Mutations in a minibinder against a Rhizobiaceae response regulator

The target is a response regulator from Rhizobiaceae, possibly a single domain of it.

Target sequence: MNLPPEGGGPLSNLSALILEDAFLIAYEAEQALLELGANSVVIFQDLVEAVEAINRSDRFDLAVLDLSLSDGNSIEFAKTIKARGIPFVFTSGYAKPEEVATEFPDVPYLEKPYHFDRLKQVIQDLLKNR

Starting binder sequence: SYRRVMREFLAGLEEVKDRAAELSREEIRRRRAALVDEAIDEMDPEGRRRFVALLKRHPFKPVGGEFMARYAEARLAQ

All structures and binding effects described here are predicted by computation, not measured.

Round 1 tests Lys61→Arg at a binder loop position where lysine makes no lasting contact with the target. In the Lys61→Arg variant, the binder's predicted hold on the target is much stronger. Arg61 forms salt bridges with target Asp46 and Glu49, and its backbone hydrogen-bonds to target Gln45, as does that of binder Phe60. The broad guanidinium group probably spans the acidic side chains better than lysine's amine, anchoring the loop. This variant becomes the running best.

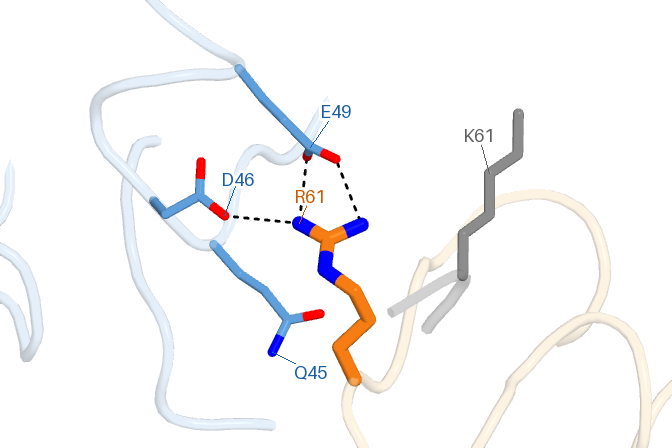
Lys61→Arg with target Gln45, Asp46 and Glu49, showing the old side chain in gray, the new one in orange and target residues in blue. These views use one predicted model apiece and draw its polar contacts as dashes; the text counts only contacts that most of the models share.

Round 2 tests Phe60→Tyr in the same loop, where the phenylalanine rests against target Phe23 and hydrogen-bonds through its backbone to target Gln45. One would expect this variant to bind more weakly than the running best. Tyr60 still meets Phe23, but binder residues 60 and 61 lose their backbone bonds to Gln45, and Arg61 loses target Asp46. Accommodating the added hydroxyl may shift the loop.

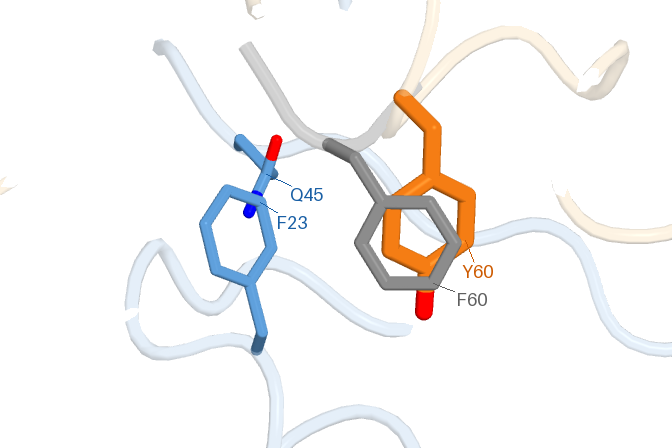
Phe60→Tyr with target Phe23 and Gln45.

Round 3 tests Leu54→Trp in the binder's third helix, where leucine lies against target Tyr27. In simulations of the complex, the variant binds about as favorably as the running best, which stays in place. Trp54 keeps the Tyr27 contact and hydrogen-bonds to target Glu30. However, the binder loop again loses its backbone bonds to target Gln45 and its salt bridge to target Asp46, so gains and losses may cancel.

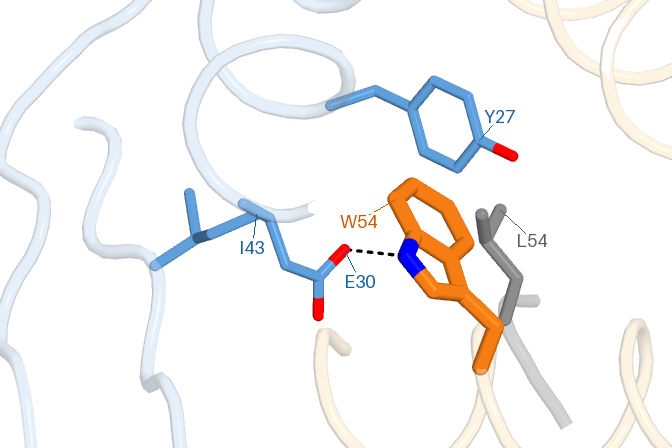
Leu54→Trp with target Tyr27, Glu30 and Ile43.

Round 4 tests Arg50→His, also in the third helix, where arginine only grazes target Gln31. Modelling the mutation suggests poorer binding to the target. His50 has no persistent target contact, and binder Glu14 loses touch with target Ala22. These small changes do not explain the result well, although removing a positive charge near an acidic surface could contribute.

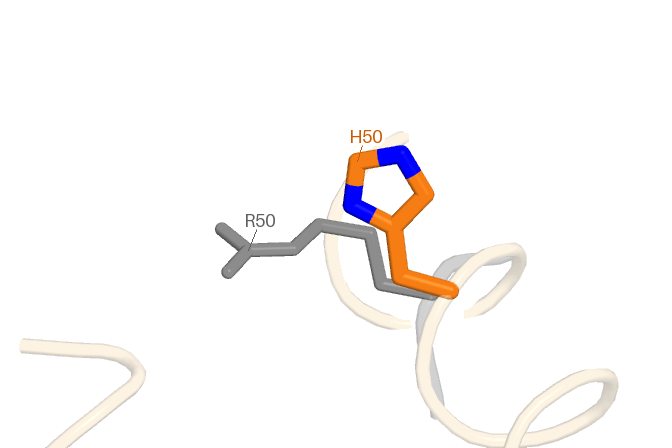
Arg50→His, with no target residue near enough to be drawn.

Round 5 tests Arg61→Thr, replacing the binder residue that pairs with target Asp46 and Glu49 and bonds to target Gln45. In silico, the variant's affinity falls far below that of the running best. Thr61 merely brushes Gln45, the salt bridges vanish, and binder Phe60 loses its backbone bond. Together with round 1, this suggests that the position needs arginine's combination of charge and reach.

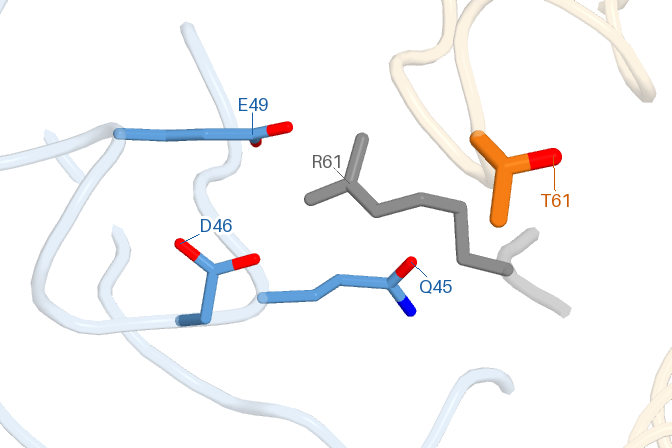
Arg61→Thr with target Gln45, Asp46 and Glu49.

Round 6 tests Phe60→Leu at the binder loop residue that contacts target Phe23 and Gln45. With this mutation, the binder's computed hold on the target is much weaker. Leu60 still touches Phe23, but the loop's backbone bonds to Gln45 and the salt bridges of binder Arg61 disappear. Since tyrosine also disturbs these interactions, phenylalanine's particular shape probably helps position its neighbor.

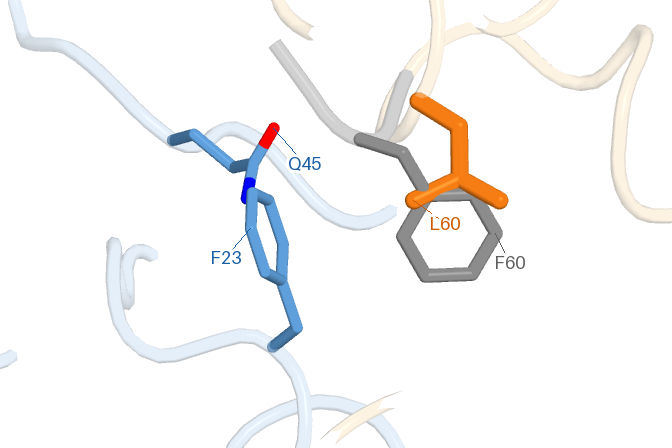
Phe60→Leu with target Phe23 and Gln45.

Round 7 tests Arg3→Lys in the binder's first helix, where arginine forms salt bridges with target Glu28 and Glu35 and lies along target Gln31. Compared with the running best, the variant is expected to bind far more weakly. Lys3 keeps the salt bridges but loses Gln31, while binder Leu54 leaves target Tyr27 and binder Phe60 loses its bond to target Gln45. Charge alone appears insufficient, and arginine's flat end group may help seat the helix.

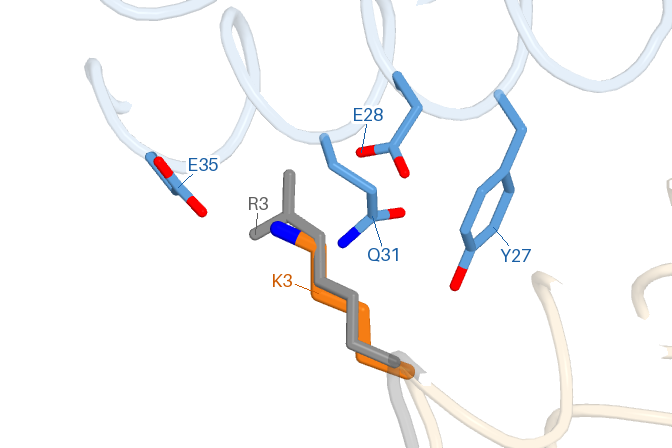
Arg3→Lys with target Tyr27, Glu28, Gln31 and Glu35.

Round 8 tests Glu14→Tyr in the first helix, where the binder's glutamate contacts target Ala22 and Phe23 and hydrogen-bonds to the Phe23 backbone. In simulations, the variant binds far less favorably than the running best. No reliable arrangement of the complex emerges, so the new contacts are unknown. A bulky ring plausibly cannot replace a carboxylate that accepts a hydrogen bond from the target backbone.

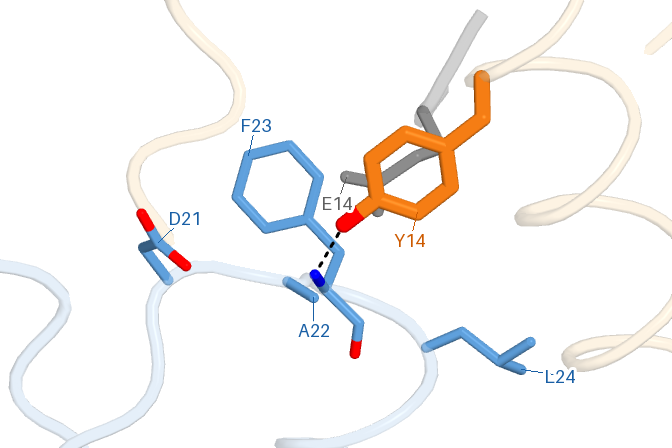
Glu14→Tyr with target Asp21, Ala22, Phe23 and Leu24.

Round 9 tests Arg3→Gln, at the binder position that engages target Glu28, Gln31 and Glu35. The calculations suggest much poorer binding. Gln3 hydrogen-bonds to target Tyr27 but gives up the arginine's contacts, and binder Arg57 loses its salt bridge with target Glu30. Taken with the lysine result, this suggests that both the charge and the shape of arginine matter here.

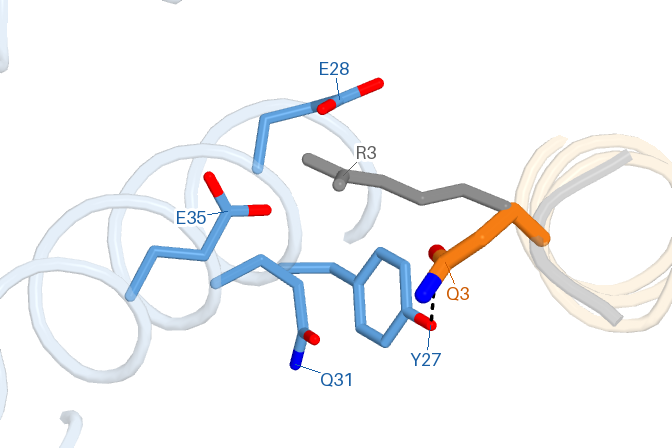
Arg3→Gln with target Tyr27, Glu28, Gln31 and Glu35.

Round 10 tests Glu14→His, exchanging the binder glutamate that sits against target Ala22 and bonds to the backbone of target Phe23. The variant's in silico affinity declines sharply relative to the running best. As with tyrosine, the binder's placement is too uncertain to assign contacts. Even a smaller, polar ring seems unable to stand in for the flexible, negatively charged side chain.

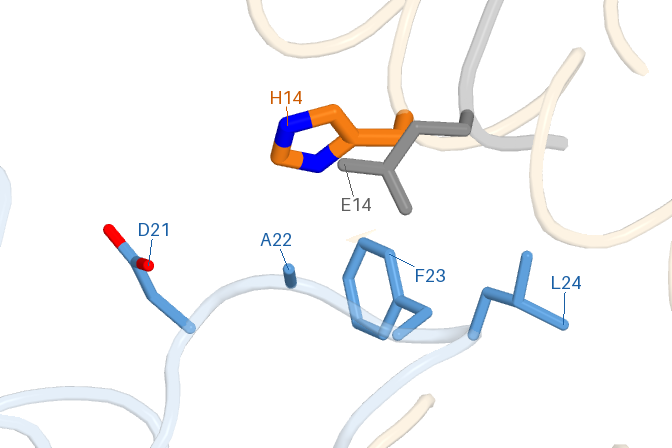
Glu14→His with target Asp21, Ala22, Phe23 and Leu24.

Round 11 tests Leu54→Arg at the binder's third-helix contact with target Tyr27. In this variant, the binder's modelled hold on the target is stronger. Arg54 keeps the Tyr27 contact and forms a salt bridge with target Glu30, which binder Arg57 relinquishes. Its aliphatic stem probably substitutes for leucine while its tip adds a complementary charge. Unlike tryptophan, it leaves the interactions of binder Arg61 intact. The mutation joins Lys61→Arg in the running best.

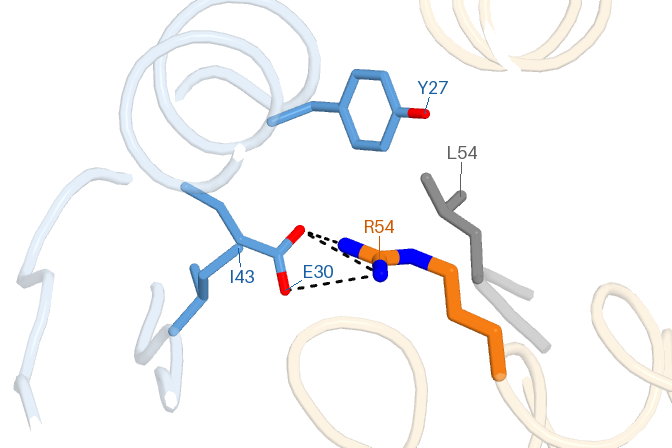
Leu54→Arg with target Tyr27, Glu30 and Ile43.

Round 12 tests His58→Phe in the binder loop, where histidine now contacts target Val42, Phe44 and Glu49. One would expect the variant to bind less tightly than the running best. Phe58 lies against target Phe23 instead, and binder Pro59 loses contact with target Phe23 and Gln45. The more hydrophobic ring may be drawn away from histidine's partly polar site, displacing the proline.

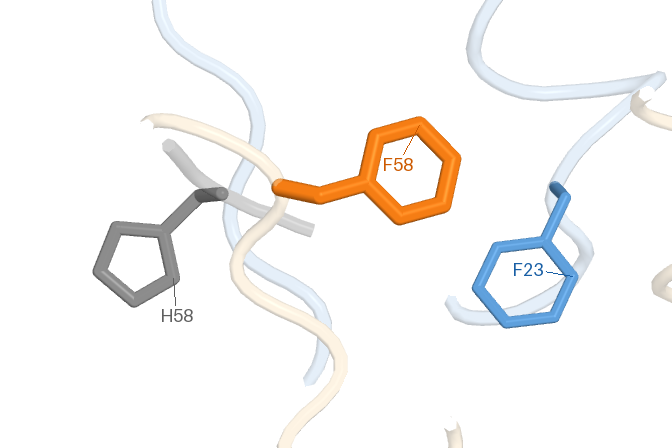
His58→Phe with target Phe23.

Round 13 tests Lys17→Ile in the first helix, where the binder's lysine hydrogen-bonds to the backbone of target Asp21. The simulated complex is far less favorable than that of the running best. Ile17 touches target Phe23, but the hydrogen bond is gone and binder Leu13 loses its own Phe23 contact. The new hydrophobic contact apparently cannot compensate for a long donor side chain that reaches the target backbone.

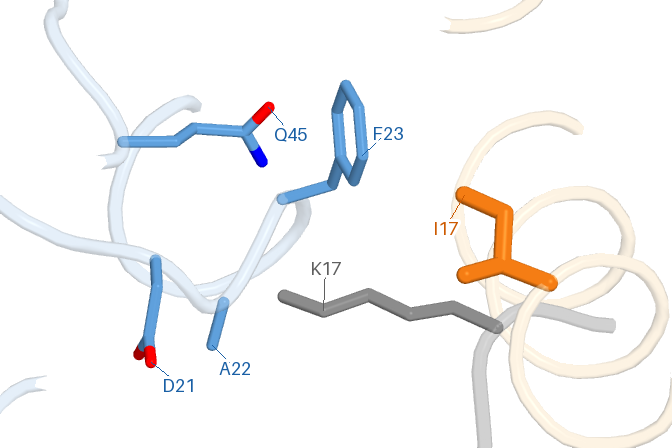
Lys17→Ile with target Asp21, Ala22, Phe23 and Gln45.

Round 14 tests Leu13→Arg, also in the first helix, where the binder's leucine rests on target Phe23. Modelling points to much poorer binding. The variant yields no trustworthy bound structure, so any explanation is tentative. A long, charged side chain probably suits the hydrophobic cluster around Phe23 poorly, even though the target is acidic overall.

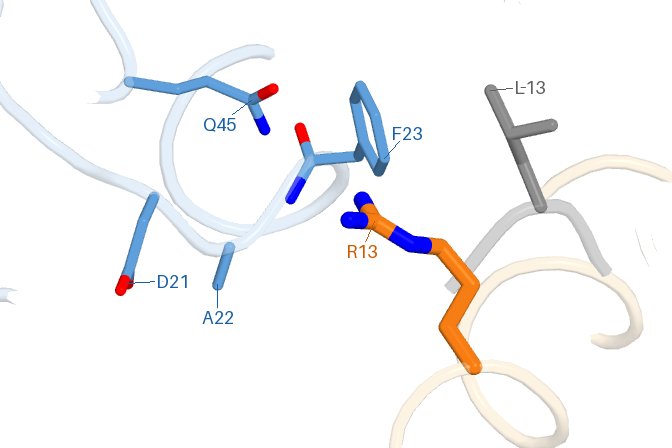
Leu13→Arg laid onto the earlier design's pose, with target Asp21, Ala22, Phe23 and Gln45.

Round 15 tests Leu10→Val, where the binder's first helix meets target Phe23 and Tyr27. In silico, affinity drops far below that of the running best. Val10 still touches both rings and also target Leu24, but binder Arg3 and Arg54 lose contact with Tyr27. Shorter and less suited to a helix than leucine, valine may alter how the binder settles around that ring.

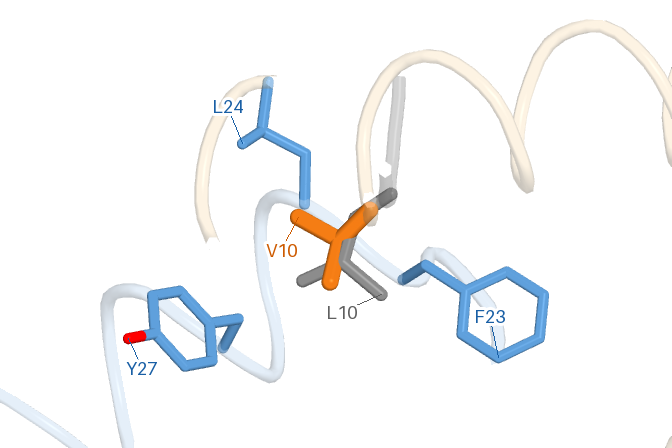
Leu10→Val with target Phe23, Leu24 and Tyr27.

Round 16 tests Arg32→Ser in the binder's second helix, where arginine has no sustained contact with the target. In the Arg32→Ser variant, the binder's predicted hold is stronger. Ser32 makes no steady contact either. Elsewhere, binder Phe60 regains its backbone bond to target Gln45, and binder His58 moves from target Phe44 and Glu49 to Ile43. The contacts offer no clear explanation, and any effect is presumably indirect. The mutation is kept.

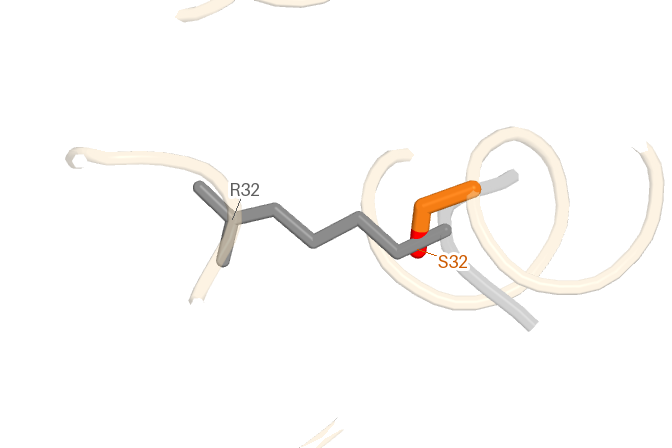
Arg32→Ser, with no target residue near enough to be drawn.

The best design overall combines Lys61→Arg, Leu54→Arg and Arg32→Ser. It is predicted to bind far better than the starting binder, and its interface is modelled with confidence.

Final binder sequence: SYRRVMREFLAGLEEVKDRAAELSREEIRRRSAALVDEAIDEMDPEGRRRFVARLKRHPFRPVGGEFMARYAEARLAQ

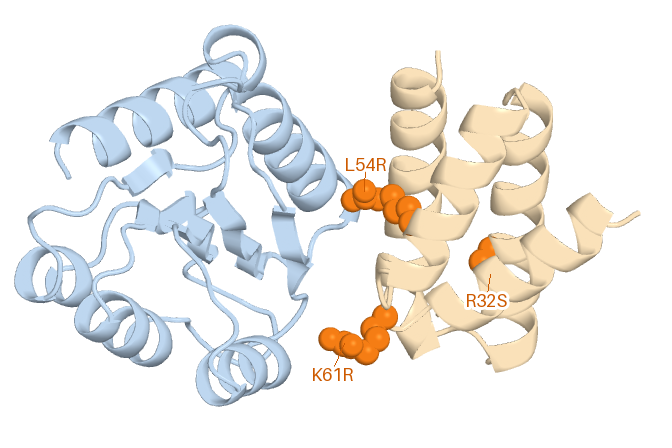
The whole final complex, with the target in pale blue, the binder in pale orange and the side chains that differ from the start as orange spheres.

The predictions favor a binder that covers target Phe23, Leu24 and Tyr27 with well-fitted hydrophobic side chains, notably Leu10, Leu13 and Phe60. Around this patch they favor arginines facing the target's acidic residues: binder Arg3 at Glu28 and Glu35, Arg54 at Glu30, and Arg61 at Asp46 and Glu49. Binder Arg7 and Arg57 add salt bridges to target Glu28 and Glu30, though neither position is varied. Binder Glu14 and Lys17 supply an acceptor and a donor for the target backbone at Phe23 and Asp21.

The predictions disfavor lysine or the neutral residues tried in place of binder Arg3 and Arg61, rings at position 14, arginine at 13, valine at 10 and isoleucine at 17. Histidine at 50 and phenylalanine at 58 also fare worse. Even conservative replacements of binder Phe60 are disfavored, apparently because they loosen the loop's grip on target Gln45 and Asp46.